Biochemist: The target is ferrous iron transport protein A from Clostridium.

Target sequence: MGGIPLTFLNIGEKGIVEIIEGSDTITKRLYEMGINKGSNIEIVKNDFGPLIVSLTGSRIAISKGLAQKILINKR

Starting antibody Fv: VH: QVQLQESGPGLVKPSETLSLTCTVSGGLINGDSYSWIRQPPGKGLEWIGYIFVNGNTNYNPSLKSRVTISVDTAKNQFSLNLNSVTAADTAVYYCARYEFLYDERTGEDLETEVWGQGTPVTVSS VL: DIVMTQSPLSLPVTPGEPASMSCRSSQSLLEGDDTYTLDWYLQKPGQSPQLLIYLASKRASGVSDRFSGSGSGTNFTLKISRVEAEDVGVYYCMQTVQTYPTFGPGTKVDIK

In silico complex, binder last:
Amino acid sequence: MGGIPLTFLNIGEKGIVEIIEGSDTITKRLYEMGINKGSNIEIVKNDFGPLIVSLTGSRIAISKGLAQKILINKR
Amino acid sequence: QVQLQESGPGLVKPSETLSLTCTVSGGLINGDSYSWIRQPPGKGLEWIGYIFVNGNTNYNPSLKSRVTISVDTAKNQFSLNLNSVTAADTAVYYCARYEFLYDERTGEDLETEVWGQGTPVTVSS
Amino acid sequence: DIVMTQSPLSLPVTPGEPASMSCRSSQSLLEGDDTYTLDWYLQKPGQSPQLLIYLASKRASGVSDRFSGSGSGTNFTLKISRVEAEDVGVYYCMQTVQTYPTFGPGTKVDIK
């Protein structure tokens, strides 16, 4: 039970990154965006277009294809 | 390659319900958003609403009381119902699919968007 | 609700020369620290709309690098570095900050 994809969370829901699925390329891309195991993420927008999340006070846009690779424990 | 095709009646009487279907081919309906947009003759684009495959919807507030968008994954289709139509609802109706993808090979985000060809609907007695 | 306006409403252009058009919103389209959810569409005569630019400045798949988007806050610009005859049509900006997208009125681009 490695968590659920980040794309499953609704606006205002929060989680902690447990696993990043995929290649070293994906892990490096997410690290450059400030996302790794243990990161706290809040959903700001999950509707039309990219997923918008809040990370330690910064808000970023992330493609849903990439966000599906982020498995989180919902809090 | 994913393709979308609108179908439904081209003529609807006032006060009746406009029902349109968008058939998806070349791929399955997935977790991305599926939309209906309309364009009255000689005018601009108006977003009607969208649905995710999980059933969540968002509608244009000016139409919200009259509109329902639904998805049928078994038929690979999504649909529009617009109740109580008037002449103001005469337009070309488009369905569209919008995706944000990540291409691991290039390390780039890929945006893809596919529109149907549009289907004209006239509301007239 | 966010009101979208575009200028000019009609833009005559000459092939080979640059062109520019503006989109303005009644309130900020900021949804991240530096993310503006403003898209640009082109509808060529007799065709369905096609996405050109998303997130204010990112080109959609298959879109020529002659197109570039810029702007922040409430003011956004679409530029064509070198106009071609195939660029004629109506250009719409669209905001996605609210729970449903809304379009601007469009800029009609025609060859002089």

Structural biologist: Every structure and outcome here comes from prediction, and none from measurement.

Biochemist: Numbering each chain sequentially, the first trial is heavy Y98->L + heavy G107->F + light D33->A + light T37->G. Heavy Y98 rests against target F48, and the heavy G107 backbone hydrogen-bonds to target R29. Light D33 meets target S58 and R59, while light T37 grazes target K45. Keep or toss?

Structural biologist: Toss; predicted binding worsens. The complex cannot be placed reliably, so the new contacts are unknown and no single substitution can be blamed. The starting design remains the parent sequence.

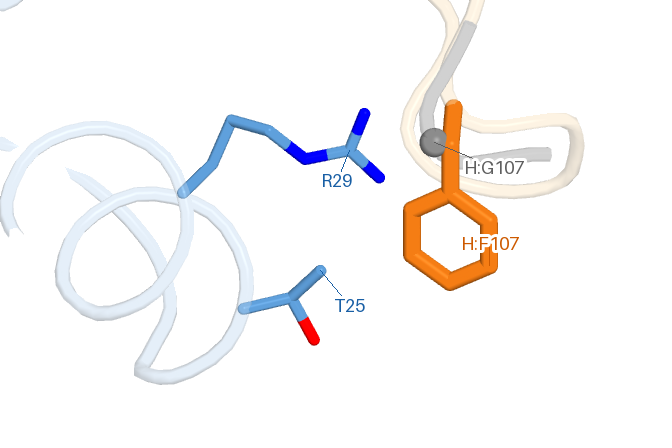
Heavy G107->F is shown near target T25 and R29, with the old side chain gray, the new one orange and target residues blue. Each close-up shows one of several predicted models, with close polar atoms joined by dashes; the text follows the consensus of the predictions, so the two can differ.

Biochemist: Light D39, in CDR-L1, just brushes target F48. Is light D39->V favourable for binding?

Structural biologist: Neutral in the prediction, so the parent sequence stays. Valine makes no lasting contact with the target, and the aspartate probably contributes little there.

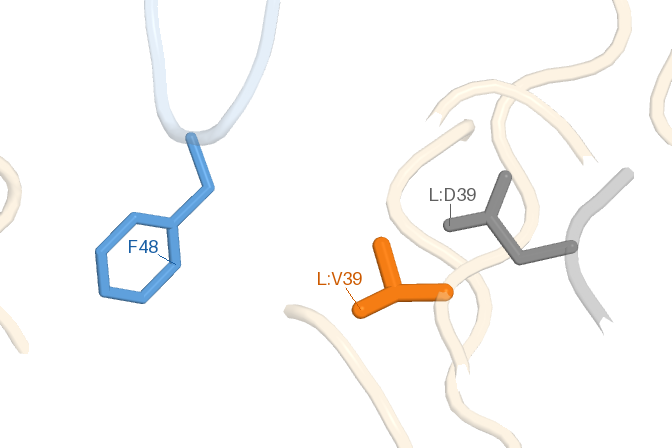
Light D39->V is shown with target F48.

Biochemist: Heavy E104, in CDR-H3, hydrogen-bonds to target S23 and lies against I26. Would heavy E104->D strengthen the grip?

Structural biologist: No, predicted binding stays roughly where it is, and we keep glutamate. Aspartate still meets target I26, and its backbone bonds to T25, though the S23 bond goes, as does heavy F100's bond to target G65. Either acid seems to fit beside this helix.

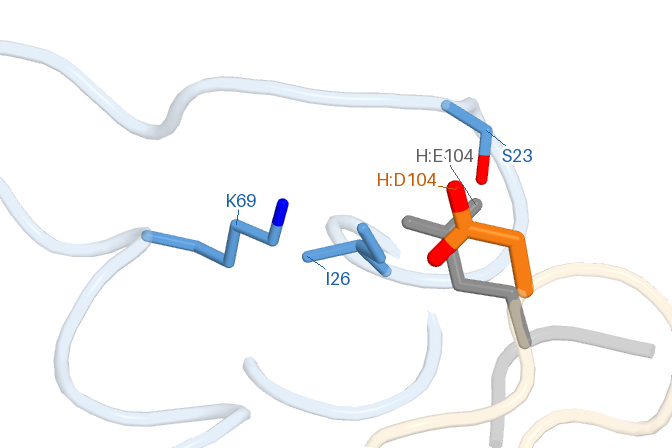
Heavy E104->D is shown with target S23, I26 and K69.

Biochemist: Heavy F100, also in CDR-H3, covers target G49, P50 and S63 and shares a backbone hydrogen bond with G65. What's the likely effect of heavy F100->L?

Structural biologist: Likely no real change, and it is not carried forward. Leucine only skims target K64 and G65, and heavy G107 loses its bond to target R29. The aromatic ring appears dispensable.

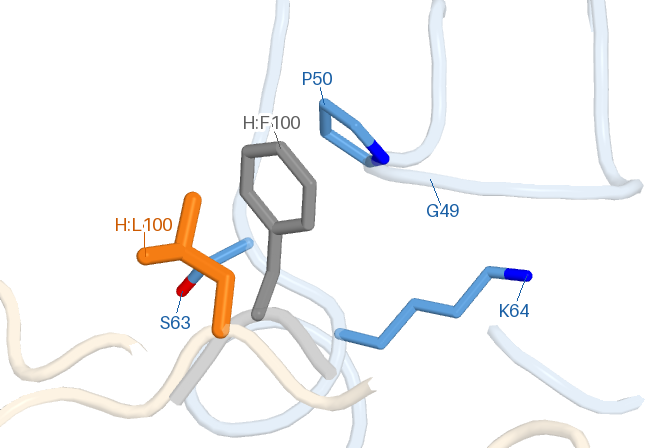
Heavy F100->L is shown with target G49, P50, S63 and K64.

Biochemist: Next is heavy F52->T + heavy F100->L + light G32->E + light M94->A. Heavy F52 leans on target D47, and heavy F100 on target G49, P50 and S63. Light G32 grazes target R59, and light M94 sits against target F48. Keep or toss?

Structural biologist: Toss; computed binding is far worse, with no dependable arrangement to inspect. Trimming large side chains around target D47 and F48 may remove support for that loop. Heavy F100->L is neutral alone, which points to the other substitutions or the combination.

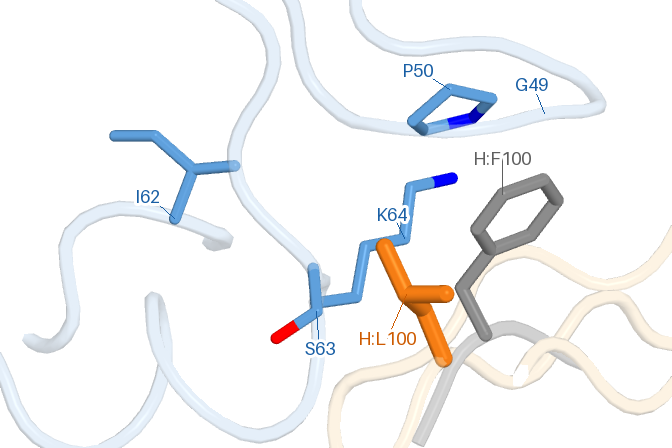
Heavy F100->L is shown with target G49, P50, I62, S63 and K64.

Biochemist: Heavy G107 bonds through its backbone to target R29. Is heavy G107->I a favourable change?

Structural biologist: Neither favourable nor harmful, as modelled, so glycine stays. Isoleucine loses the bond and only brushes target R29, suggesting that this bond matters little.

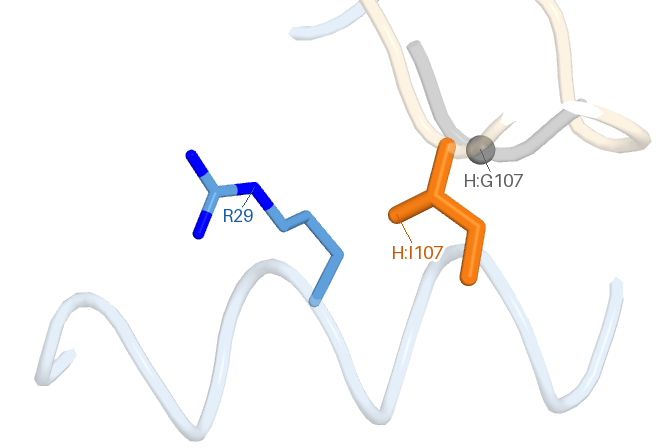
Heavy G107->I is shown with target R29.

Biochemist: Take heavy F100->L + heavy G107->Y + light T35->E + light D39->E. The old heavy residues contact the target's P50 region and R29, respectively. Light T35 rests on target A61, and light D39 skims target F48. Would this strengthen the grip?

Structural biologist: No, it weakens the predicted grip, and we drop it. The geometry is too uncertain to give contacts. Glutamates near nonpolar target A61 and F48 could be costly to bury, but this trial does not isolate them.

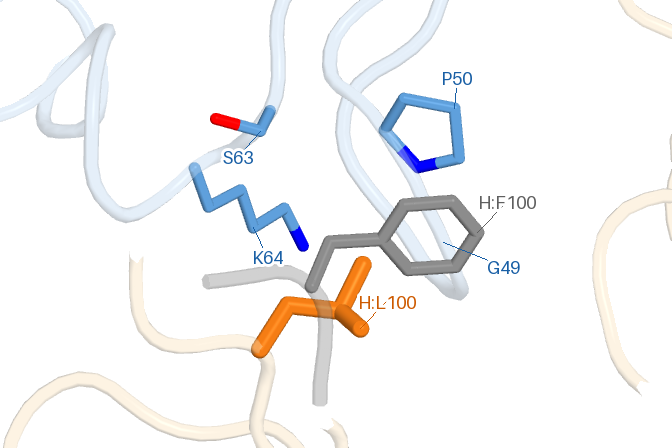
Heavy F100->L appears beside target G49, P50, S63 and K64.

Biochemist: Now heavy S33->G + heavy N56->H + light G32->R + light L55->D. The first three old residues lightly touch target F48, N10 and R59, respectively, while light L55 lies against target P50. What's the likely effect?

Structural biologist: A predicted loss in binding, so the parent sequence stands. No trustworthy placement emerges. Putting a charge against the nonpolar ring of target P50 is a plausible cause, though any of the four could contribute.

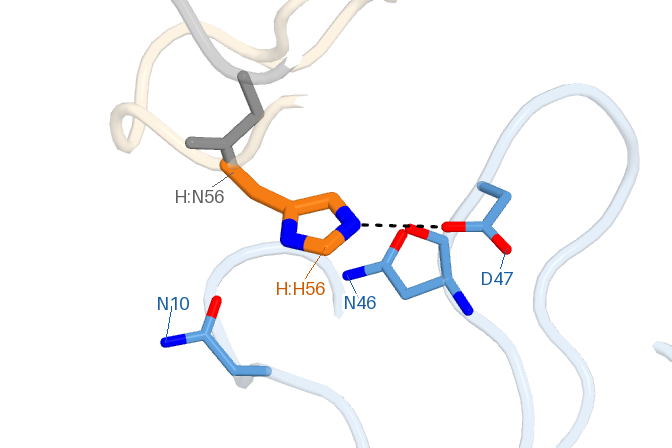
Heavy N56->H is shown with target N10, N46 and D47.

Biochemist: Light T96, in CDR-L3, touches target F48 and bonds through its backbone to K45. Light T96->Q: keep or toss?

Structural biologist: Either, since predicted binding is unaffected; threonine stays. Glutamine preserves those contacts and hydrogen-bonds to the target G49 backbone. Heavy F100 gains a backbone bond to target K64, while heavy G107 loses its bond to target R29. The new bonds may merely replace bonds to water.

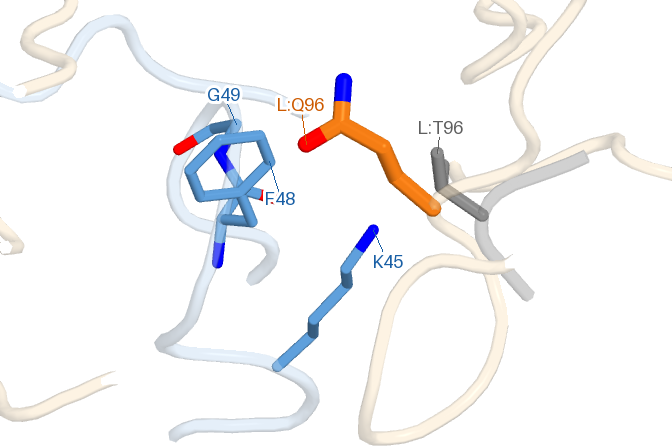
Light T96->Q is shown with target K45, F48 and G49.

Biochemist: Consider heavy F52->Y + heavy F100->L + light D33->N + light L55->F. Heavy F52 meets target D47, heavy F100 and light L55 share target P50, and light D33 contacts target S58 and R59. Is that favourable?

Structural biologist: Neutral by prediction, and none is adopted. Heavy Y52 hydrogen-bonds to target K64, heavy L100 and light F55 both meet target P50, and light N33 grazes target R59 and I60. CDR-H3 gives up contacts with target I26 and R29. Keeping hydrophobic neighbours around target P50 may help explain the tolerance.

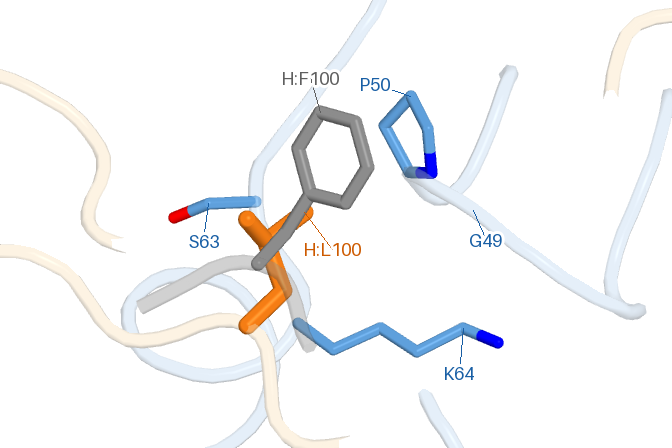
Heavy F100->L is drawn with target G49, P50, S63 and K64.

Biochemist: Heavy Y98, near the base of CDR-H3, presses against target F48. Would heavy Y98->R strengthen the grip?

Structural biologist: Yes, it greatly strengthens predicted binding, and this becomes the parent sequence. Arginine itself only brushes target F48. Heavy F52 leaves target D47 for T7 and F8, and heavy V53 also reaches target F8. Heavy F100 releases target G49 and its bond to G65. I infer that the antibody settles differently, bringing hydrophobic CDR-H2 residues onto the target's F8 helix. Arginine's own contacts don't explain the gain.

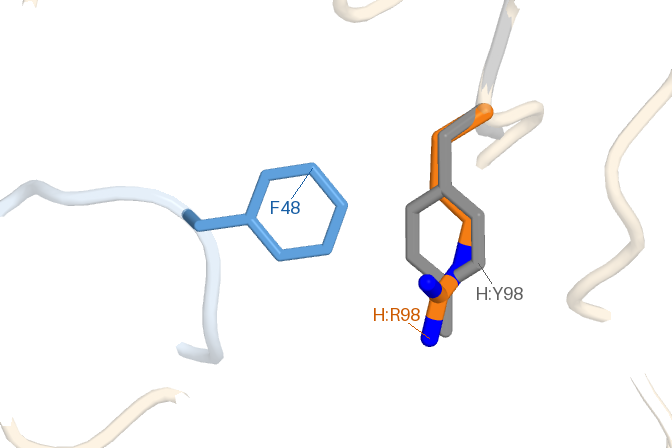
Heavy Y98->R is shown with target F48, with the old binder laid onto the new pose.

Biochemist: Light T99, in CDR-L3, makes glancing contact with target D47. What's the likely effect of light T99->S?

Structural biologist: Likely no real change, so we retain threonine. Serine grazes target D47 too, although heavy F52 slips off target F8. The threonine methyl group seems to add little.

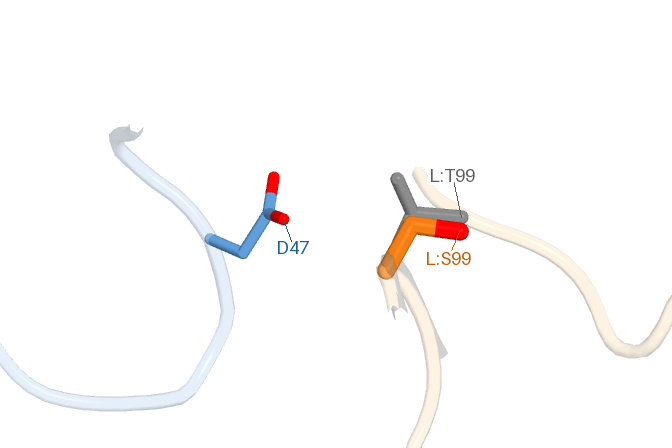
Light T99->S is shown with target D47.

Biochemist: The backbone of light V97 hydrogen-bonds to target K45. Light V97->F: keep or toss?

Structural biologist: Either; computed binding is about the same, and valine stays. The bond survives, probably because it needs no particular side chain. Other shifts may cancel out: heavy Y102 and G107 gain bonds to target R29, for instance, while heavy F100 and light T96 lose theirs to target Q68 and K45.

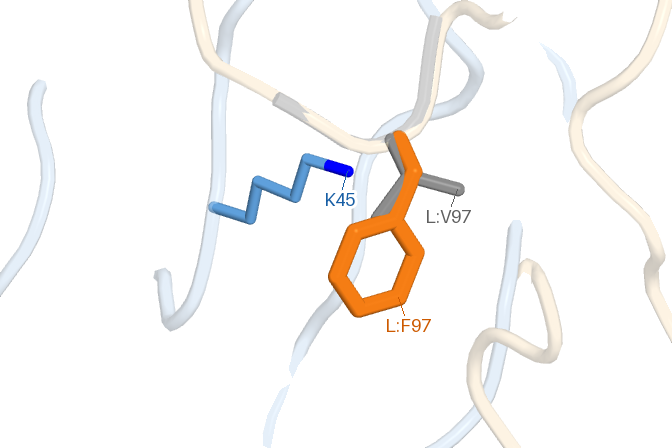
Light V97->F is shown with target K45.

Biochemist: Heavy F52 now sits against target T7 and F8. Is heavy F52->W favourable?

Structural biologist: The prediction is neutral, leaving the parent sequence unchanged. Tryptophan hydrogen-bonds to target N46 and the T7 backbone and leans on K64, while heavy N54 gains a bond to target N10. It seems to trade one useful set of contacts for another.

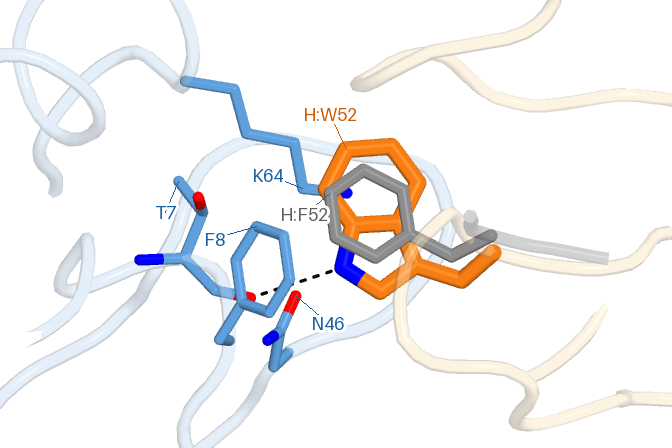
Heavy F52->W is shown with target T7, F8, N46 and K64.

Biochemist: Take heavy E104->D + heavy G107->N + light T37->Y + light P101->L. Heavy E104 now contacts target G22, S23, T25 and I26 and forms a salt bridge with K69. Heavy G107 skims target T25, light T37 meets target P50, and light P101 meets target F48. Would this strengthen the grip?

Structural biologist: Yes, modelled binding strengthens, and all four enter the parent sequence. Light Y37 spreads over target K45, G49 and P50 and hydrogen-bonds to the P50 backbone. Heavy N107 lies against target T25 and R29, and heavy D104 keeps target S23 and I26 without the salt bridge. Light L101 stays on target F48, where heavy S33 arrives and heavy W47 leaves. Heavy Y50 releases target D47, and light E31 loses its salt bridge to target K45. Fuller packing may outweigh those losses, but no substitution earns the credit alone.

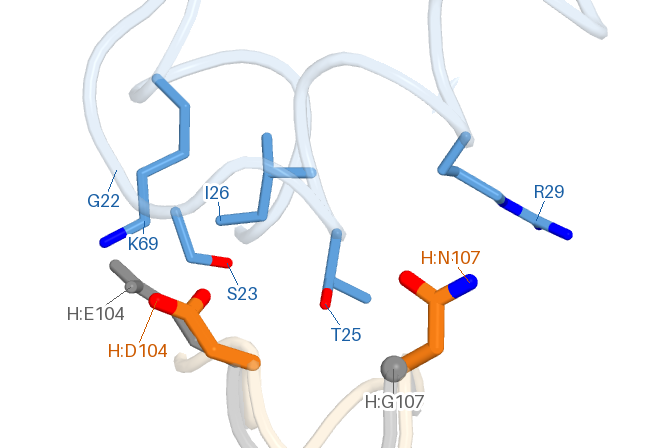
Heavy E104->D + heavy G107->N are shown with target G22, S23, T25, I26, R29 and K69.

Biochemist: Which design is best overall?

Structural biologist: The one carrying heavy Y98->R + heavy E104->D + heavy G107->N + light T37->Y + light P101->L. Its predicted binding is far better than the starting design's, with moderate confidence in the interface.

Final sequence: VH: QVQLQESGPGLVKPSETLSLTCTVSGGLINGDSYSWIRQPPGKGLEWIGYIFVNGNTNYNPSLKSRVTISVDTAKNQFSLNLNSVTAADTAVYYCARREFLYDDRTNEDLETEVWGQGTPVTVSS VL: DIVMTQSPLSLPVTPGEPASMSCRSSQSLLEGDDTYYLDWYLQKPGQSPQLLIYLASKRASGVSDRFSGSGSGTNFTLKISRVEAEDVGVYYCMQTVQTYLTFGPGTKVDIK

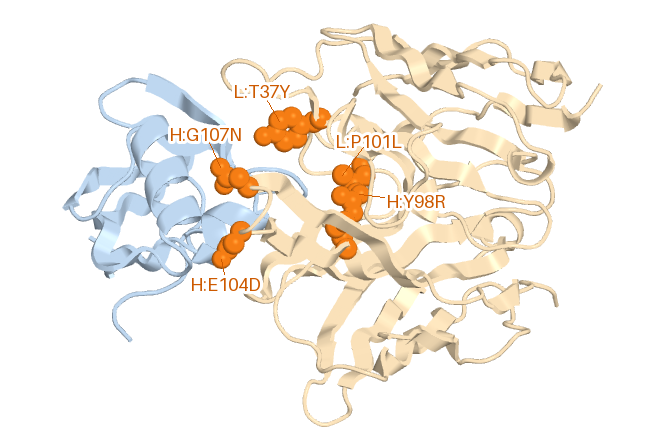
The whole final complex shows the target in pale blue and the binder in pale orange, with side chains that differ from the start as orange spheres.

Biochemist: What does this target want from a binder?

Structural biologist: The predictions favour surrounding target F48, here with heavy S33, Y50 and R98 and light T96 and L101. Arginine at heavy 98 is the only substitution that improves things alone. The best design also puts hydrophobic heavy F52 and V53 on target T7 and F8, and light Y37 and L55 on target P50. In CDR-H3, aromatic heavy F100 and Y102 cover the target's K64 to L66 stretch, while short, polar heavy D104 and N107 meet the helix around target I26.

Leucine at heavy 100 and tryptophan at heavy 52 are tolerated, and extra hydrogen bonds don't guarantee a predicted gain. More tentatively, since the evidence comes from combined substitutions, the predictions favour avoiding smaller side chains at heavy 52 and light 94, and new acids facing target P50 or A61.